Interviewer: The target is a 2OG-Fe(II) oxygenase from Bacteroidota.

Target sequence: MKCSEFINITPGQRFKIHRDGSYIRNEHEKKFYTFMVYLNDDFEGGETEFENLFTVAPKKGSAMVFYHPLRHEGKILISGKKYVLRTDVIYYNK

Starting minibinder: QLLKYFIIIFDLDFFDKDYVYKNAKITSKKIKGNKAKVTISSGKNEVELEREVKNGKIKIKDLKIKVDGKGPEVSFDDLEIDLN

Backbone model:
Amino acid sequence: MKCSEFINITPGQRFKIHRDGSYIRNEHEKKFYTFMVYLNDDFEGGETEFENLFTVAPKKGSAMVFYHPLRHEGKILISGKKYVLRTDVIYYNK
Amino acid sequence: QLLKYFIIIFDLDFFDKDYVYKNAKITSKKIKGNKAKVTISSGKNEVELEREVKNGKIKIKDLKIKVDGKGPEVSFDDLEIDLN
Repeated sequence: MKCSEFINITPGQRFKIHRDGSYIRNEHEKKFYTFMVYLNDDFEGGETEFENLFTVAPKKGSAMVFYHPLRHEGKILISGKKYVLRTDVIYYNK
Repeated sequence: QLLKYFIIIFDLDFFDKDYVYKNAKITSKKIKGNKAKVTISSGKNEVELEREVKNGKIKIKDLKIKVDGKGPEVSFDDLEIDLN
């Protein structure tokens, strides 16, 4: 099962600190990684912050792959609109 | 304890070596026409992906992740990304 999300954020919105969800599709397919792409960067605010690690500044066309249990947040969007694509990545284990 | 710091950030469109985060680096880049296969590494962790650019859209063909030198293959179906 695939879950791809187009996310549209407007000023005043944020994502509180959280972990992405993981699940086991079957004994050989598990979802443990997020693939995310910034679709634009003509906005103010809206950084992705990984708790106790670093903050990722948005750049159009930049992508990240990260482990689901990493705690992160979407900082409040100050102006403009923020568009991201997010999907789960299937972790296949033999 | 294995995956605590796994995050790799890279430029999907141009694979800009200067936009690779926190001890990550592009360790392989093969470009043929409108297709590219790129490996980004951070220590023993790797992301390898293949993408195709067609009609101004980026199609992700394959994505593989190795953690601590061990690699399950990971893929998702064709994912189209429009940066316009």

All structures and binding effects here are computed, not measured. What does the binder mutation F10->Y do?

Designer: Computed binding goes down. F10, in the binder's first strand, pairs its backbone with target A63 and rests against that residue. Tyrosine's added hydroxyl may suit this nonpolar spot poorly, but the variant has no reliable pose to inspect.

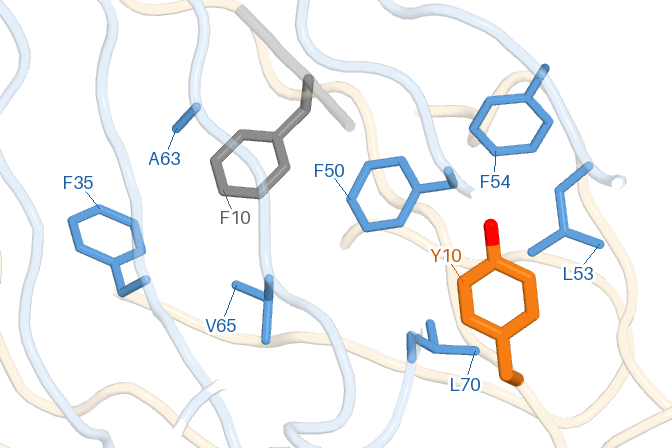
F10->Y overlaid on the earlier pose, with the old side chain gray, the new one orange, and target residues including A63 and V65 blue. Here and below, any dashes link polar atoms that lie close in one sampled model; the discussion ignores those that don't recur across predictions.

Interviewer: What about V74->L?

Designer: The modelled interface is about as good as before. This loop valine touches target V89, I90 and Y91, and the longer leucine also reaches Y33. The extra reach brings no clear benefit, so the starting design remains the incumbent.

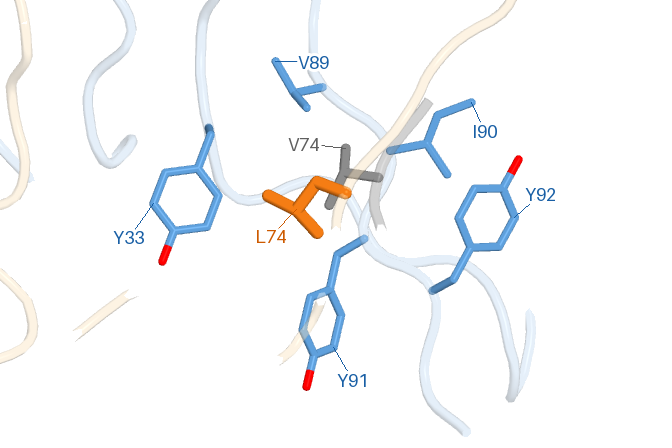
V74->L beside target Y33, V89, I90 and Y91.

Interviewer: And Y5->R, in the N-terminal loop?

Designer: The modelled interface improves, making this the incumbent. Tyrosine lies against target L53, whereas arginine only grazes L70. Elsewhere, binder F10 gains contact with target V65 and binder L83 with target K60, while binder Y21 loses its hydrogen bond to target T55. The benefit may therefore be indirect.

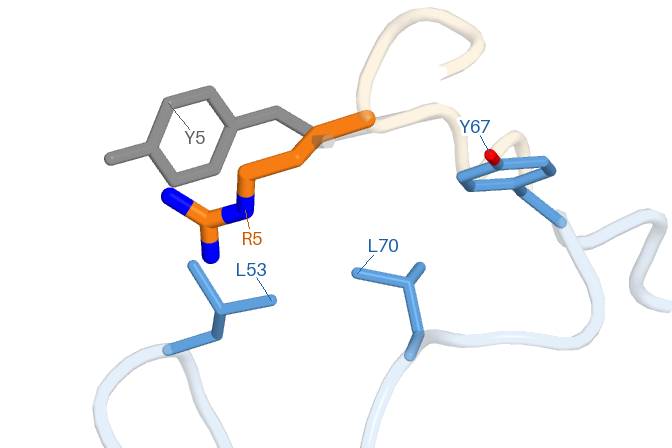
Y5->R with target L53, Y67 and L70.

Interviewer: How does F10->Y fare with R5 in place?

Designer: It is a much poorer predicted binder. The incumbent's F10 touches both target A63 and V65, and with tyrosine the binder again cannot be placed confidently. Both results fit a hydrophobic site where burying a hydroxyl is costly.

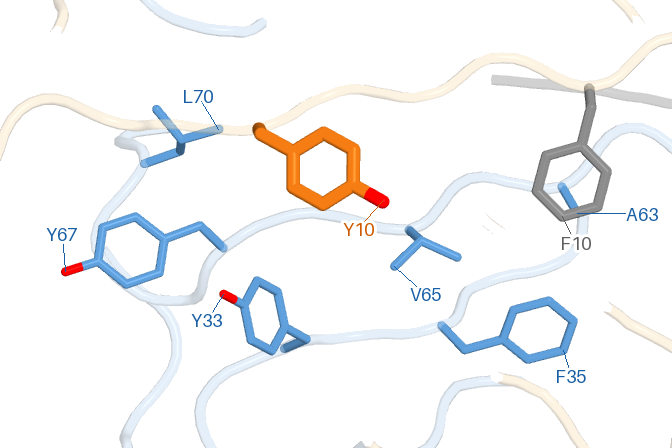
F10->Y overlaid on the earlier pose, near target F35, A63 and V65.

Interviewer: What happens with L63->Y?

Designer: Computed binding falls sharply. Binder L63, in the fifth strand, sits against target F35, V65 and V89. A rigid ring with a polar tip may not fit among them, though there is no dependable pose to confirm it.

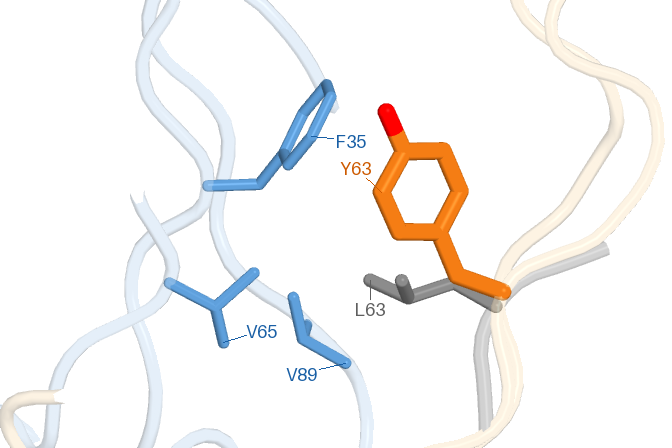
L63->Y overlaid on the earlier pose, with target F35, V65 and V89.

Interviewer: And L12->P?

Designer: The modelled interface deteriorates badly, leaving the pose uncertain. Just past the first strand, L12 contacts target V37 and A63 and forms a backbone hydrogen bond with G61. Proline lacks an amide hydrogen and restricts the backbone, so it could disrupt both bonding and packing.

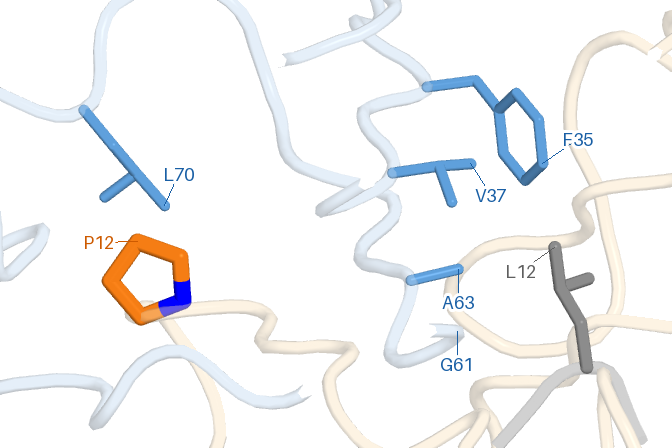
L12->P overlaid on the earlier pose, near target V37, G61 and A63.

Interviewer: What about I9->V together with D77->K?

Designer: That variant is a better predicted binder, and both mutations carry forward. In the first strand, isoleucine touches target F54 and V56, while the smaller valine keeps only V56. Binder position 77, in the sixth strand, reverses charge but has no stable target contact either way. The contacts don't explain the gain, and this pair alone cannot assign credit.

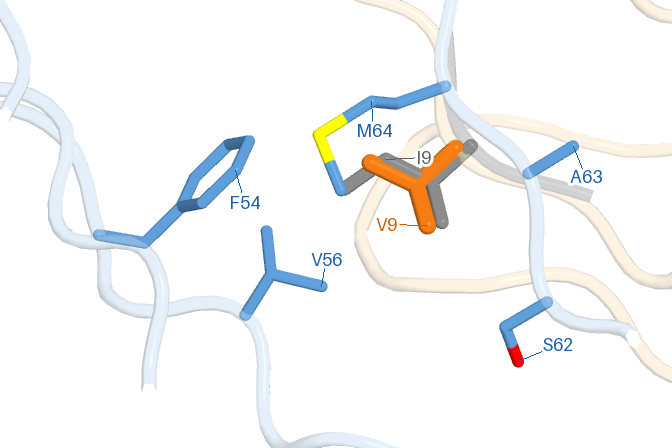
I9->V with target F54, V56 and M64.

Interviewer: What does I7->V do?

Designer: Computed binding is essentially unchanged, so I7 stays. Either side chain reaches from the first strand to target F50, F54, F66 and L70, suggesting that isoleucine's extra methyl group is dispensable.

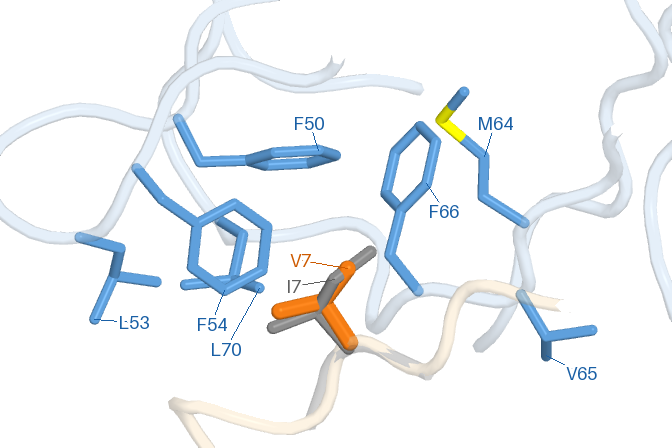
I7->V among target F50, F54, F66 and L70.

Interviewer: And F6->S?

Designer: This is a far poorer predicted binder. The loop phenylalanine lies against target Y33, V65 and F66. Small, polar serine keeps the backbone hydrogen bond to target Y67 but loses that packing, so the bond alone appears insufficient.

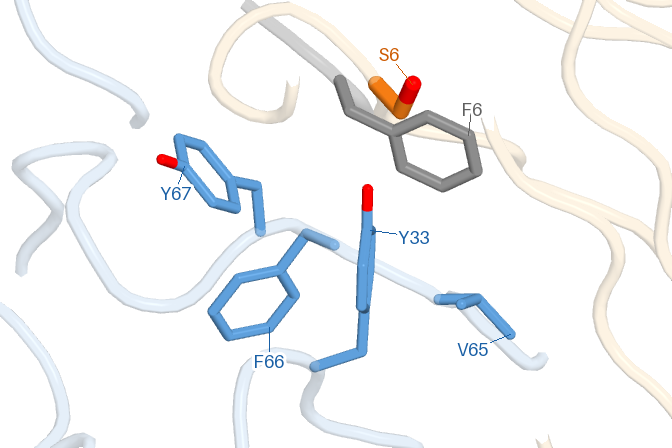
F6->S with target Y33, V65, F66 and Y67.

Interviewer: How about R5->M combined with F6->I?

Designer: The modelled interface deteriorates. Methionine settles against target L70, which arginine only brushes. Isoleucine retains target Y33 and the Y67 backbone bond but loses V65 and F66. A branched side chain may cover this patch less well than a ring, though either mutation could be responsible.

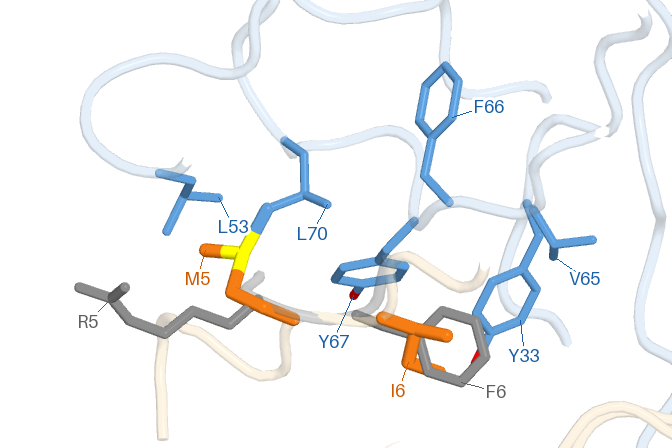
R5->M and F6->I near target Y33, V65, F66 and L70.

Interviewer: What comes of E73->W with I81->T?

Designer: Computed binding drops steeply. Loop residue E73 skims target Y91 and Y92, and tryptophan finds no lasting contact. I81, in the sixth strand, meets target F35, V37 and L85, whereas threonine merely grazes L39. Lost hydrophobic packing is a plausible cause, but the two effects aren't separated.

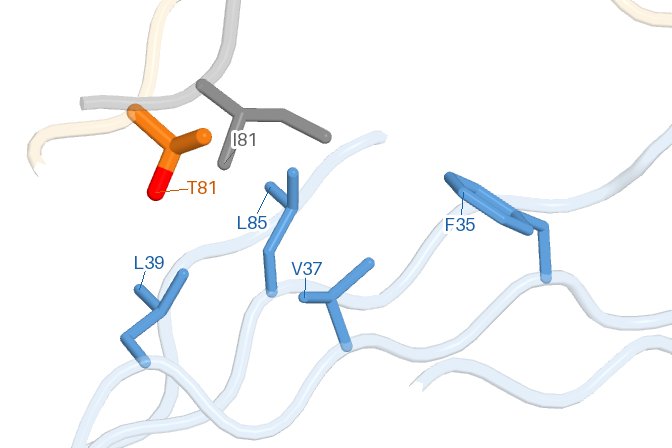
I81->T with target F35, V37, L39 and L85.

Interviewer: And K4->M?

Designer: Predicted binding holds level, and the incumbent stays. Lysine and methionine both make only glancing contact with target Y67 and L70, so charge at this loop position seems to matter little.

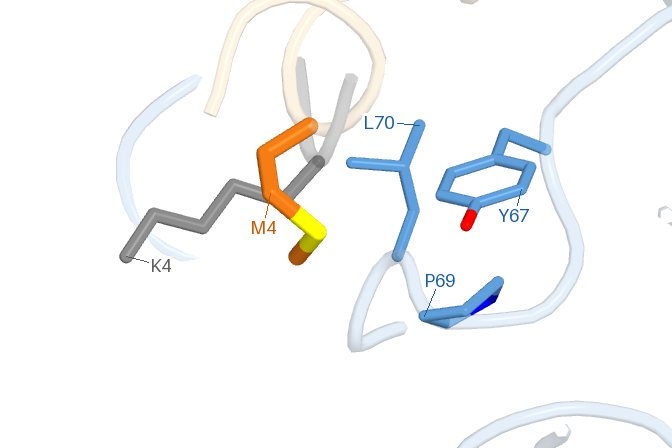
K4->M near target Y67, P69 and L70.

Interviewer: What about F76->L?

Designer: The modelled interface improves greatly, and this variant becomes the incumbent. From the sixth strand, phenylalanine touches target F35, T87 and V89; leucine keeps F35 and T87. Meanwhile binder F10 gains target M64, and binder K22 hydrogen-bonds to the backbone of target T55. Perhaps the smaller side chain lets the rest of the binder seat better.

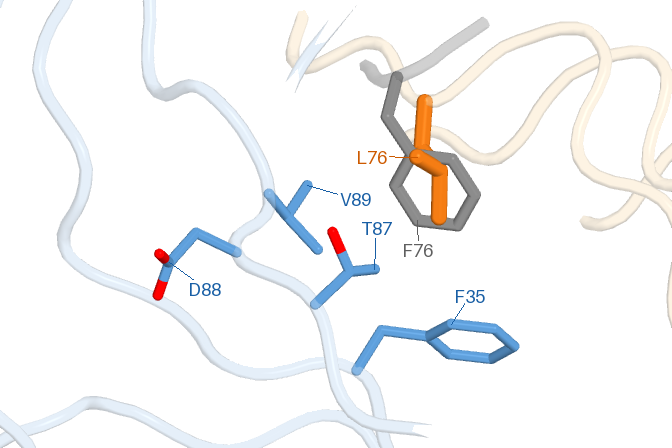
F76->L with target F35, T87 and V89.

Interviewer: How does F6->Y turn out?

Designer: Computed binding goes down a long way. Tyrosine preserves the contacts with target Y33 and V65 and the Y67 backbone bond, so local contacts don't explain it. However, binder V9 loses target F54, which it touches in the incumbent, and the new contacts of binder F10 and K22 vanish. Accommodating the hydroxyl may shift the binder.

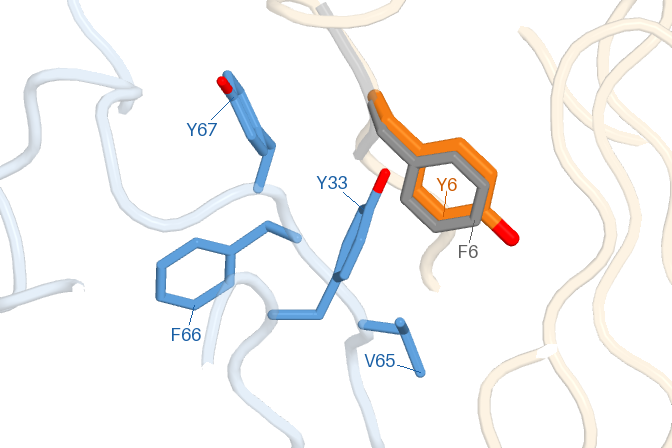
F6->Y beside target Y33, V65, F66 and Y67.

Interviewer: And I65->A?

Designer: The result is a much poorer predicted binder, with no trustworthy pose. Binder I65, in the fifth strand, leans on target Y33. Alanine is probably too short to do so, and might also support the binder's own fold less well.

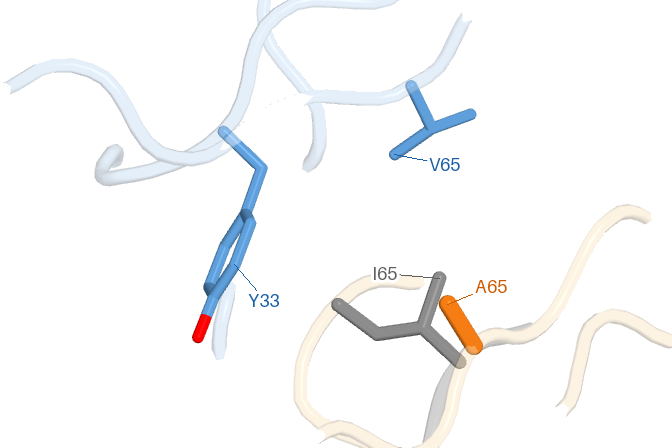
I65->A overlaid on the earlier pose, with target Y33 and V65.

Interviewer: What does I8->W do?

Designer: The modelled interface deteriorates severely. Tryptophan keeps this first-strand position's backbone bond to target V65 and adds packing there. Yet binder F6 loses that same valine, binder F10 loses target M64, and binder K22 loses its bond to target T55. The bulky ring may displace more useful contacts.

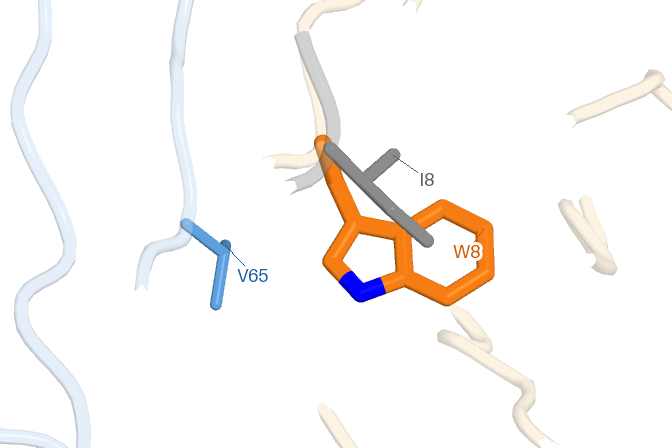
I8->W next to target V65.

Interviewer: And V9->I?

Designer: Computed binding falls markedly. Both residues touch target F54 and V56. With isoleucine, binder I65 gains target V65 and V89, but the links from binder F10 and K22 to target M64 and T55 again disappear. This isolates a preference for valine in this background, possibly because it lets the strand sit closer.

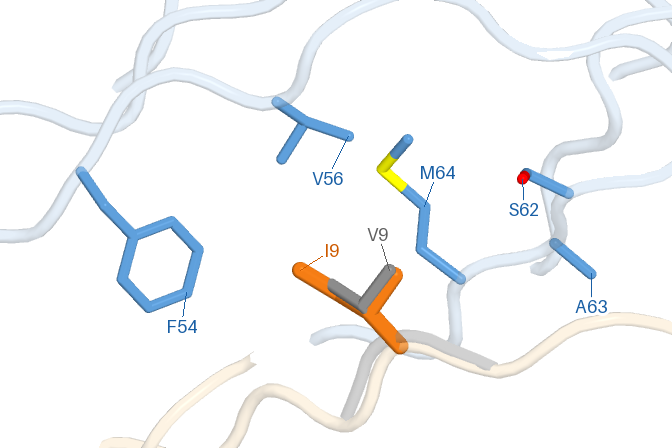
V9->I with target F54, V56 and M64.

Interviewer: Which design is best overall?

Designer: The one carrying Y5->R, I9->V, F76->L and D77->K. It is a far better predicted binder than the start, with a confidently modelled interface.

Final sequence: QLLKRFIIVFDLDFFDKDYVYKNAKITSKKIKGNKAKVTISSGKNEVELEREVKNGKIKIKDLKIKVDGKGPEVSLKDLEIDLN

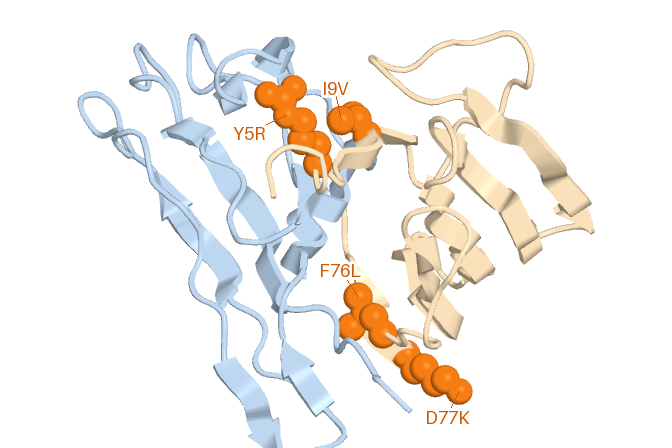
The final complex, with the target pale blue, the binder pale orange and side chains that differ from the start as orange spheres.

Interviewer: What does this target want from a binder?

Designer: The predictions favor backbone pairing surrounded by closely fitted hydrophobic side chains. Binder residues 6, 8, 10 and 12 hydrogen-bond to target Y67, V65, A63 and G61, respectively. Along that stretch, the preferred side chains are phenylalanine at 6 and 10, isoleucine or valine at 7, valine at 9 and leucine at 12, with arginine over tyrosine at 5. Binder D11 adds a salt bridge to target K59, and binder K22 a hydrogen bond to target T55, though neither is probed by mutation.

Against the target surface around Y33, F35 and V37, the predictions favor aliphatic binder residues: leucine at 63 and 76, and isoleucine at 65 and probably 81. Binder positions 4 and 74 tolerate the substitutions tried.

For predicted binding, avoid tyrosine at 6, 10 or 63, tryptophan at 8, proline at 12, and very small side chains at 6 or 65. Extra bulk is no guarantee of a better modelled interface: at 9 and 76, the predictions favor the smaller hydrophobic residue.